# Side-chain edits in a minibinder against the protease Prp

The target was Prp, the ribosomal processing cysteine protease of *Levilactobacillus bambusae*. The site was a largely helical surface on which small and hydrophobic residues lay among polar and charged ones.

Target sequence: MNLILTLIRMNRRDTVIHVKMDRTETQARISIYGHAMQAPYGNDIVCAGISTLFTGVANYLSHATADLHPNESIVTAVDLDAGDERLLSMFRETVAEIAMAYPNNVELWTWSDGDGRQE

Starting minibinder, 89 residues: MSSAVAPLLLLILFVMANPGENVDEEMEEMVSEIVESVDDPEEMKEYAELIFELVMKAVEPDEEIEKLIKKLKKKFLKKLEKKAEEESS

Computed backbone of the complex, before any changes:
């Protein structure tokens, strides 16, 4: 038995955390909801992982503003440099992998500039 | 590829939730499995440094937990570096 799969199976919560990533030419926005923004270790390691990653990314984006509400947290980043782009790609890929492993606990929605064609 | 980032993150959080002595042996096995799955050790080294830094900043762990995270980081990077050397020779 792969020990990493064992870690994934130890998640006993039935909550769904929703992660939404919106992108325009000038801004990136990440929002999460369905889980309180607390950084506990304990009995919902998947939710804790998403929350920790979100908080860390929000702190390391060069020009970001965070809106923290009891039921939704949003970070909006502007003036993205190459480091910011790598960070956002890492966030998206990591959350996508967790959502694939735990589809009943994590939903990831990605959206790019919705009214225009991009090249 | 970069698929090892999610398992590393979850391992870090698991270690933080279970700081007992028996975790050291399980940590070694889990680190080895994660490192074995890495396609590009140099790229993963950059992501690993970032993930450890993000966790430290986001969680702000106490001294005891910080020590465990640093121990895990050293083990992970050492094995990753060893894998990179094996692939270049």
């Amino acid at each position: 038995m792969n020990l990493i799969l064992t870690l994934i199976r130890m998640n006993r919560r039935d909550t769904v955390i929703h992660v939404k990533m919106d992108r325009t030419e000038t801004q990136a926005r990440i929002s999460i909801y369905g889980h309180a923004m607390q950084a506990p270790y304990g009995n919902d390691i998947v939710c804790a992982g998403i929350s920790t990653l979100f908080t860390g990314v929000a702190n390391y984006l060069s020009h970001a503003t965070a809106d923290l509400h009891p039921n939704e947290s949003i970070v909006t980043a502007v003036d993205l440099d190459a480091g910011d782009e790598r960070l956002l790609s890492m966030f998206r890929e990591t959350v996508a992998e967790i959502a694939m492993a735990y589809p009943n606990n994590v939903e990831l929605w990605t959206w790019s500039d919705g009214d225009g064609r991009q090249e | 590829m970069s698929s090892a980032v999610a398992p590393l993150l979850l391992l870090i959080l698991f270690v933080m939730a279970n700081p007992g002595e028996n975790v050291d042996e399980e940590m070694e096995e889990m680190v080895s499995e994660i490192v074995e799955s890495v396609d590009d050790p140099e790229e993963m080294k950059e992501y690993a440094e970032l993930i450890f830094e993000l966790v430290m900043k986001a969680v702000e762990p106490d001294e005891e937990i910080e020590k465990l995270i640093k121990k895990l980081k050293k083990k992970f990077l050492k094995k990753l570096e060893k894998k990179a050397e094996e692939e270049s020779s």

Initially, the binder's first helix lay against target residues including Ile45, Gly49, Leu53 and Thr94, while its third helix covered target Gly56, Tyr60, Leu87 and Met90. Each candidate was made by editing the incumbent, the best binder so far, and was compared with it. All structures and changes in binding were computed, not measured in the laboratory.

## 1. Ile51Val

Binder Ile51, in helix 3, rested on target Met90. Shortening it to valine left predicted binding about the same, and the incumbent stayed. Val51 had no steady target contact, suggesting that the contact with Met90 from this position was dispensable.

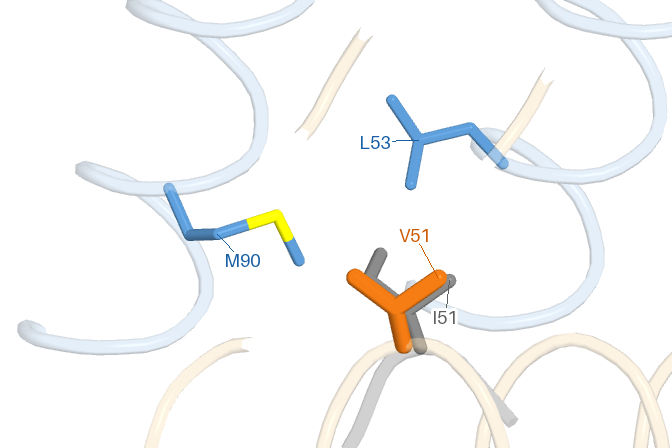
Ile51Val near target Leu53 and Met90, with the old side chain in gray, the new one in orange and target residues in blue. Throughout, dashed lines are the polar contacts of just the one model drawn; the text goes by what most predictions agree on, which may be fewer bonds.

## 2. Ile34Ala

Binder Ile34, in helix 2, made no consistent contact with the target. Alanine was predicted to impair binding severely and was discarded. The candidate could not be placed confidently. Interface contacts did not explain the loss, although isoleucine may have supported the binder's own fold.

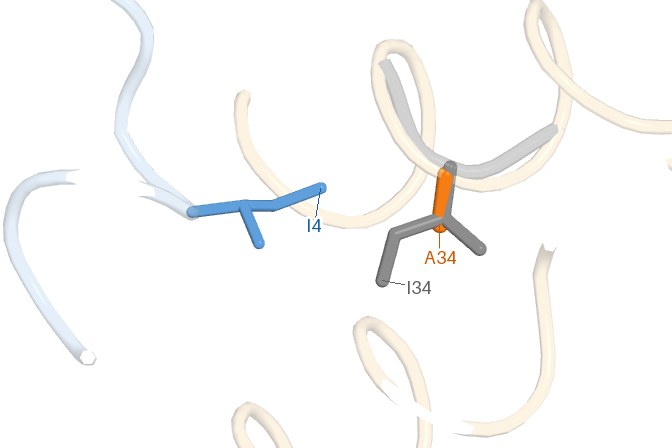
Ile34Ala laid onto the earlier design's pose, near target Ile4.

## 3. Leu9Ile

In helix 1, binder Leu9 lay against target Gly49 and Leu53. With isoleucine, the modelled interface deteriorated sharply, so leucine stayed. No reliable pose emerged. Since the two residues are isomers, shape was the likely cause: isoleucine branches closer to the backbone and may have fitted poorly against the target helix.

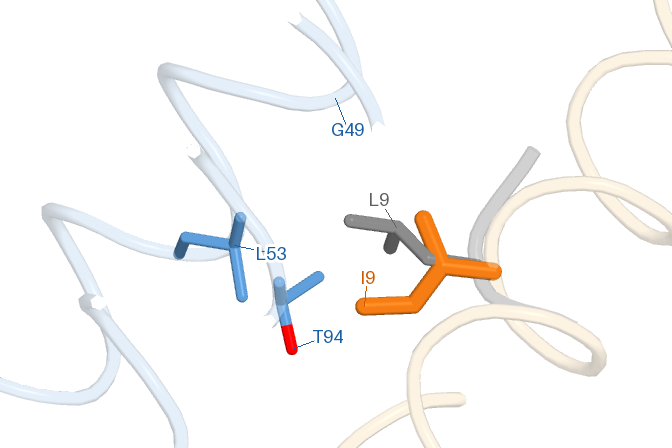
Leu9Ile with target Gly49, Leu53 and Thr94.

## 4. Glu33Ala

Binder Glu33, in helix 2, formed a hydrogen bond to the backbone of target Leu3. Alanine was expected neither to help nor to hurt, and was not adopted. It made no lasting target contact, so the bond had probably contributed little.

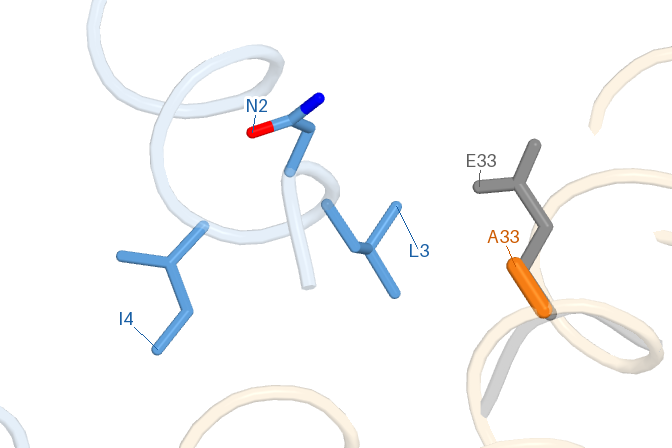
Glu33Ala with target Asn2, Leu3 and Ile4.

## 5. Ala17Gly and Glu33Ile

This candidate edited binder Ala17, which touched target Tyr41 from helix 1, together with Glu33, bonded to target Leu3. Predicted binding was essentially unchanged, and the incumbent stood. Neither new residue engaged the target steadily, and binder Ala6 lost contact with target Ile98. These contacts all appeared to be peripheral.

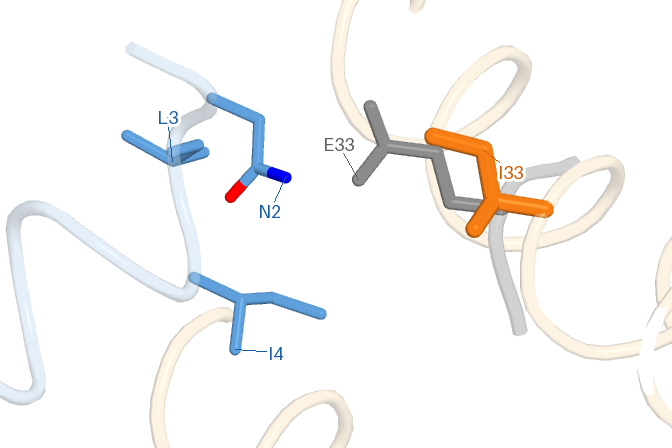
Glu33Ile with target Asn2, Leu3 and Ile4.

## 6. Met1Ser and Leu10Phe

Binder Met1, in the terminal loop, had no stable target partner, while Leu10 in helix 1 only grazed target Ile8 and Ile45. Together the edits were predicted to improve binding, and both entered the incumbent.

Ser1 remained unengaged, but Phe10 settled against target Ile45, Ile98 and Tyr102. Binder Tyr47 gained a hydrogen bond to target Glu93, while binder Glu33 and Lys57 lost their contacts with target Leu3 and Asn59, respectively. The ring plausibly filled a hydrophobic recess that leucine had hardly reached, although neither edit was tested alone.

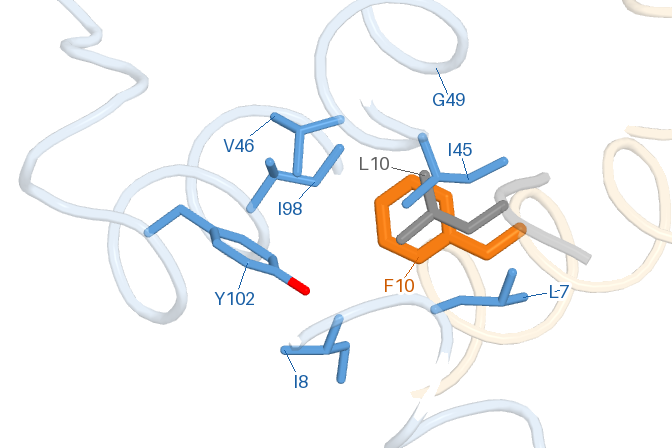
Leu10Phe among target residues including Ile45, Val46, Ile98 and Tyr102.

## 7. Leu13Phe

One turn further along helix 1, binder Leu13 contacted target Ile45 and Ala48. Phenylalanine was expected to hurt binding greatly and was rejected. It kept both partners and added target Tyr41, and binder Lys57 gained a hydrogen bond to target Tyr60. However, binder Ala6, Tyr47 and Leu50 lost interactions with target Glu97, Glu93 and Met90, respectively. The larger ring may have levered the binder away from that target helix.

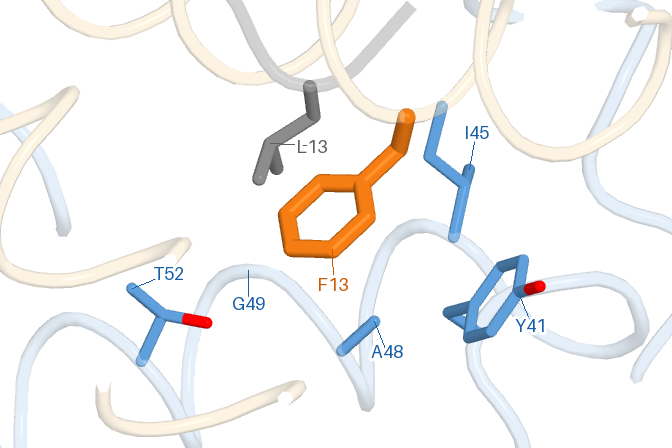
Leu13Phe with target Tyr41, Ile45, Ala48, Gly49 and Thr52.

## 8. Tyr47Arg and Leu54Asn

In helix 3, binder Tyr47 rested on target Met90 and bonded to target Glu93, while binder Leu54 covered target Leu53 and Gly56. The modelled interface deteriorated greatly under the paired edits, and neither was kept. There was no trustworthy pose to inspect. Burying charged or polar groups on a largely nonpolar surface was probably costly, but the two effects could not be separated.

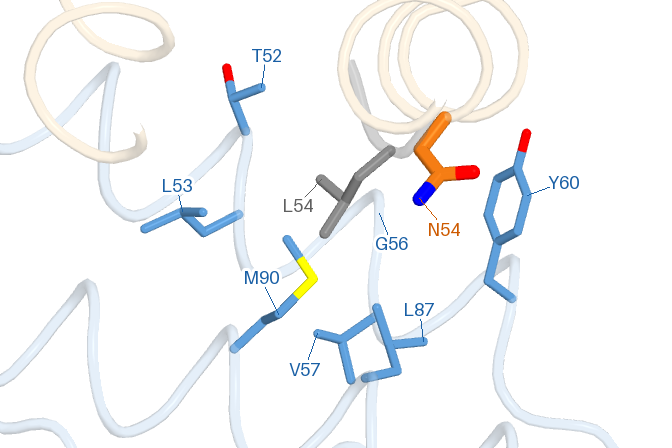
Leu54Asn with nearby target residues, including Leu53, Gly56 and Tyr60.

## 9. Leu50Val

Binder Leu50, in helix 3, sat among target Tyr60, Leu87 and Met90. Valine was predicted to impair binding strongly, leaving the incumbent in place. Of those partners it retained only Tyr60, and binder Ala6, Tyr47 and Ala58 lost interactions with target Glu97, Glu93 and Thr52, respectively. The shorter, β-branched side chain probably filled this hydrophobic patch less well.

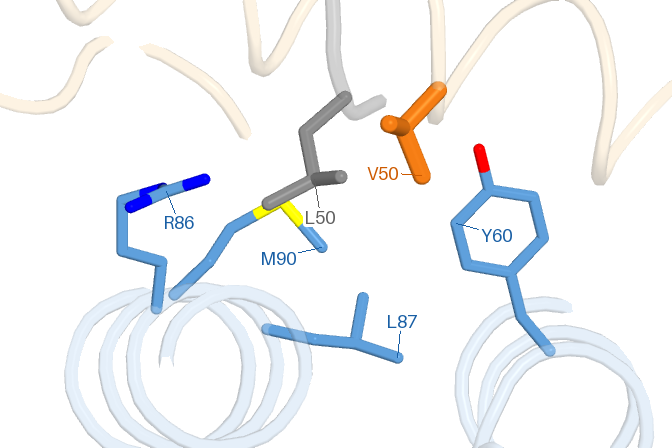
Leu50Val with target Tyr60, Arg86, Leu87 and Met90.

## 10. Leu54Ala

Binder Leu54, lying against target Leu53 and Gly56, was next replaced by alanine. The modelled interface improved, and this candidate became the incumbent.

Ala54 only brushed target Thr52 and Gly56. Elsewhere, binder Leu50 reached target Gly56, binder Ser2 reached target Met90, and binder Leu9 exchanged target Leu53 for Thr52. Binder Ala6 lost its contact with target Glu97, and binder Tyr47 its bond to target Glu93. Because glycine leaves the target backbone exposed, a small nonpolar residue opposite it may have let the helices sit together more comfortably.

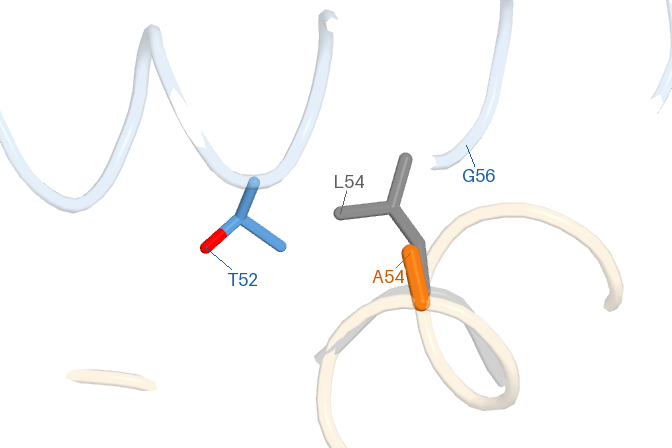
Leu54Ala near target Thr52 and Gly56, with the old binder laid onto the new pose.

## 11. Glu21Asn and Leu50Lys

Binder Glu21 lay in a loop without a steady target contact, whereas Leu50 now touched target Gly56 and Tyr60. The combination was expected to hurt binding severely and was dropped. No confident placement was found. A charge at hydrophobic position 50 was a plausible cause, though an effect of the loop edit could not be excluded.

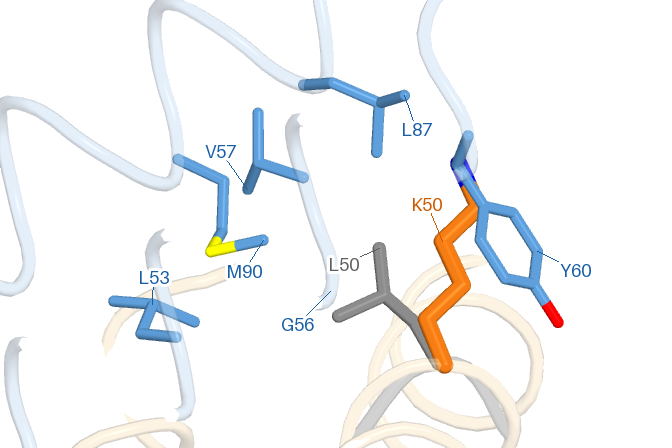
Leu50Lys laid onto the earlier design's pose, near target residues including Gly56, Tyr60, Leu87 and Met90.

## 12. Ser2Asp

In the terminal loop, binder Ser2 touched target Met90 and formed a hydrogen bond to target Glu93. Aspartate was predicted to impair binding, so serine stayed. Asp2 made only glancing contact with Glu93, although binder Phe10 gained target Ile8. The edit probably traded a hydrogen bond for repulsion between carboxylates.

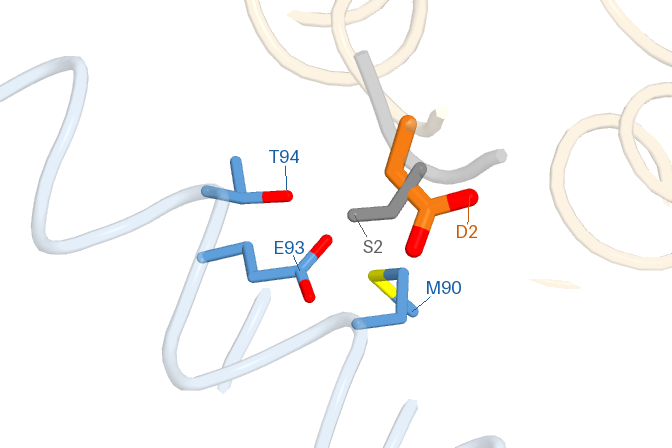
Ser2Asp with target Met90, Glu93 and Thr94.

## 13. Tyr47Leu and Leu50Val

Binder Tyr47 lay on target Met90, and binder Leu50 on target Gly56 and Tyr60. With both edited, the modelled interface deteriorated markedly, and the incumbent was retained. Those contacts nevertheless survived, while binder Val50 added target Leu87 and binder Ala58 added target Thr55. The contacts did not explain the result, although it agreed with the earlier outcome of Leu50Val alone.

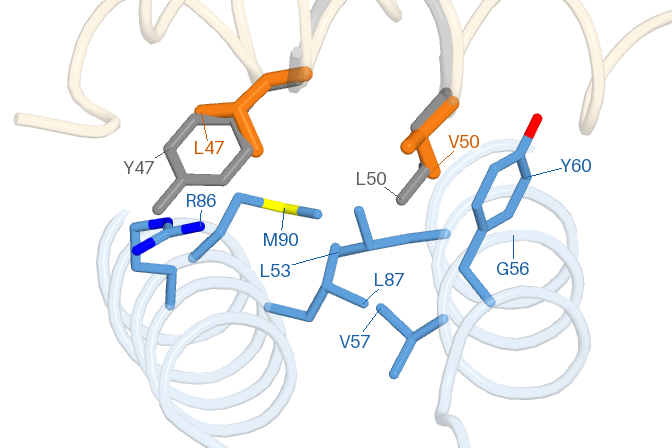
Tyr47Leu and Leu50Val with target residues including Gly56, Tyr60, Leu87 and Met90.

## 14. Glu46Met

Binder Glu46, in helix 3, formed a salt bridge with target Arg86. Methionine made little difference to predicted binding and was not carried forward. It scarcely reached Arg86, while binder Phe10 gained target Ile8 and Gly49. The salt bridge may have been worth little, or the added packing may have offset its loss.

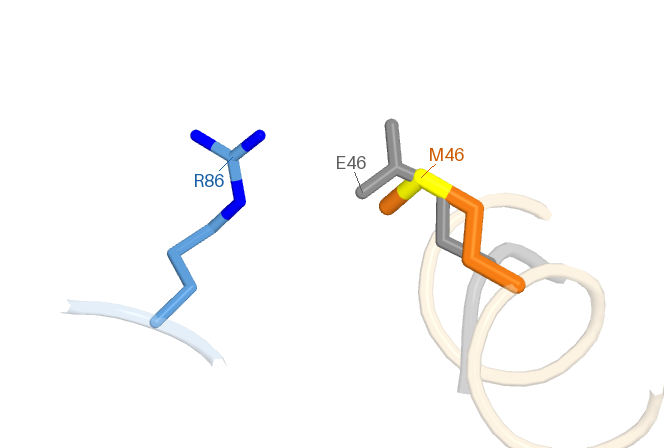
Glu46Met beside target Arg86.

## 15. Tyr47Asp

Binder Tyr47, in contact with target Met90, was now edited alone. Aspartate was expected to hurt binding greatly and was rejected. Asp47 still touched Met90, and both it and binder Glu43 formed salt bridges with target Arg86. These ion pairs apparently could not replace the broad surface of an aromatic ring, consistent with the other candidates that had lost this tyrosine.

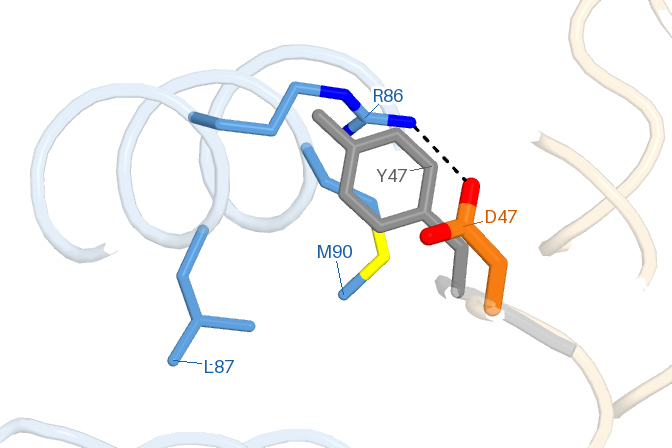
Tyr47Asp with target Arg86, Leu87 and Met90.

## 16. Glu26Asp

Binder Glu26, in helix 2, had no persistent target contact. With aspartate the modelled interface was about as good as before, and the incumbent stayed. Asp26 was likewise unengaged, which probably explained why a shorter side chain of the same charge was tolerated.

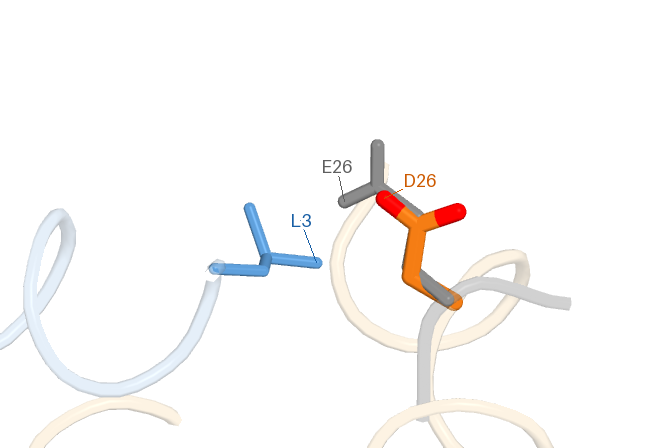
Glu26Asp near target Leu3, with the old binder laid onto the new pose.

## 17. Val5Leu

Near the start of helix 1, binder Val5 touched target Met90 and Thr94. Leucine was predicted to improve binding and joined the incumbent.

The pose shifted, bringing Leu5 against target Glu93, Thr94 and Glu97. The backbones of binder Leu5 and Ala6 both formed hydrogen bonds to Glu97, and Ala6 also packed against it. Binder Leu9 returned from target Thr52 to Leu53, while binder Ser2 released target Met90 and Glu93. The longer side chain may have favored a position in which the target carboxylate could cap the free amide groups at the start of the helix.

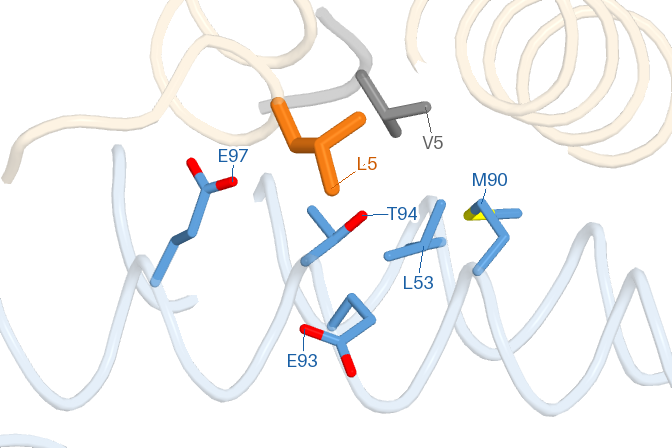
Val5Leu with target Leu53, Met90, Glu93, Thr94 and Glu97.

## 18. Ile65Val

Binder Ile65, in helix 4, lay away from the target. Valine left predicted binding much as it was and was not adopted. It also made no target contact, and the fold presumably tolerated the loss of one carbon.

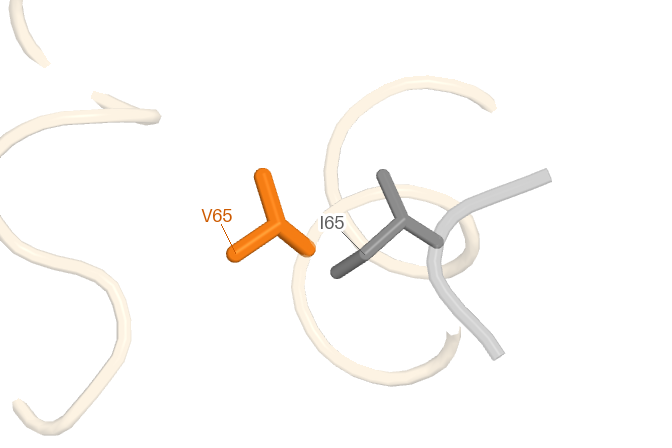
Ile65Val, with no target residue close enough to be drawn.

## 19. Glu53Asp and Val59Ile

In helix 3, binder Glu53 rested on target Tyr60, and binder Val59 lightly touched target Thr52. The pair was predicted to impair binding severely, and neither edit was kept.

Asp53 formed a hydrogen bond to target Tyr60, and Ile59 reached target Tyr41 in a shifted pose. Binder Leu5, Ala6 and Leu9 gained target Met90, Ile98 and Thr52, respectively, but Leu5 lost target Glu93 and Thr94 and its backbone bond to target Glu97. Disruption at the start of helix 1 may have outweighed the gains, although neither edit could be singled out.

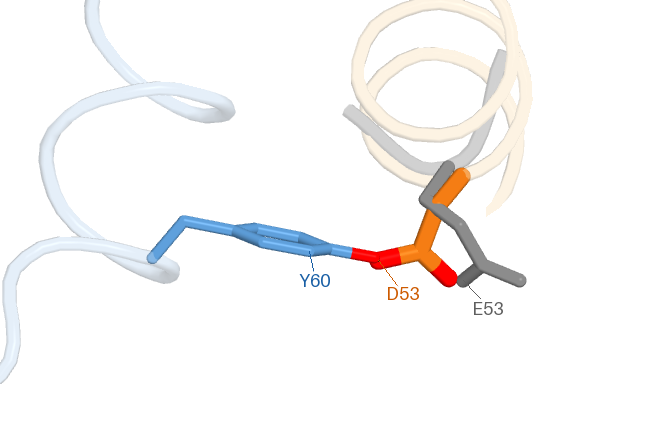
Glu53Asp near target Tyr60, with the old binder laid onto the new pose.

## The final design and the preferences of the site

The best design was candidate 17, which carried Met1Ser, Val5Leu, Leu10Phe and Leu54Ala. Its interface was modelled with confidence, and its predicted binding was far better than that of the starting design.

Final sequence: SSSALAPLLFLILFVMANPGENVDEEMEEMVSEIVESVDDPEEMKEYAELIFEAVMKAVEPDEEIEKLIKKLKKKFLKKLEKKAEEESS

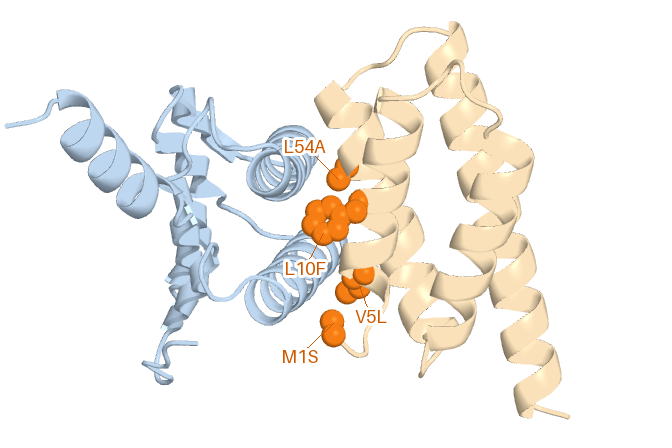
The final complex, with the target in pale blue, the binder in pale orange and side chains that differ from the start as orange spheres.

The predictions favored an interface carried by binder helices 1 and 3, with side-chain size matched to each position. On helix 1, they favored leucine at position 5, with the nearby backbone bonded to target Glu97, and leucines at 9 and 13 over the target helix bearing Ala48, Gly49 and Leu53. Phenylalanine at 10 appeared to suit the recess formed by target Ile45, Val46, Ile98 and Tyr102, although it arrived with a second edit. On helix 3, they favored tyrosine at 47 against target Ser89, Met90 and Glu93, leucine at 50 against target Arg86, Leu87 and Met90, and a small alanine at 54 opposite target Gly56.

Binder positions 17, 26, 33, 46, 51 and 65 tolerated the edits tried. The predictions disfavored β-branched replacements at 9 and 50, an aromatic ring at 13, aspartate at 2 or 47, and truncation of Ile34 despite its lack of steady target contact. Candidates that included lysine at 50, asparagine at 54, or Glu53Asp with Val59Ile also fared poorly. Overall, the modelled site favored well-fitted hydrophobic packing over added bulk or extra salt bridges.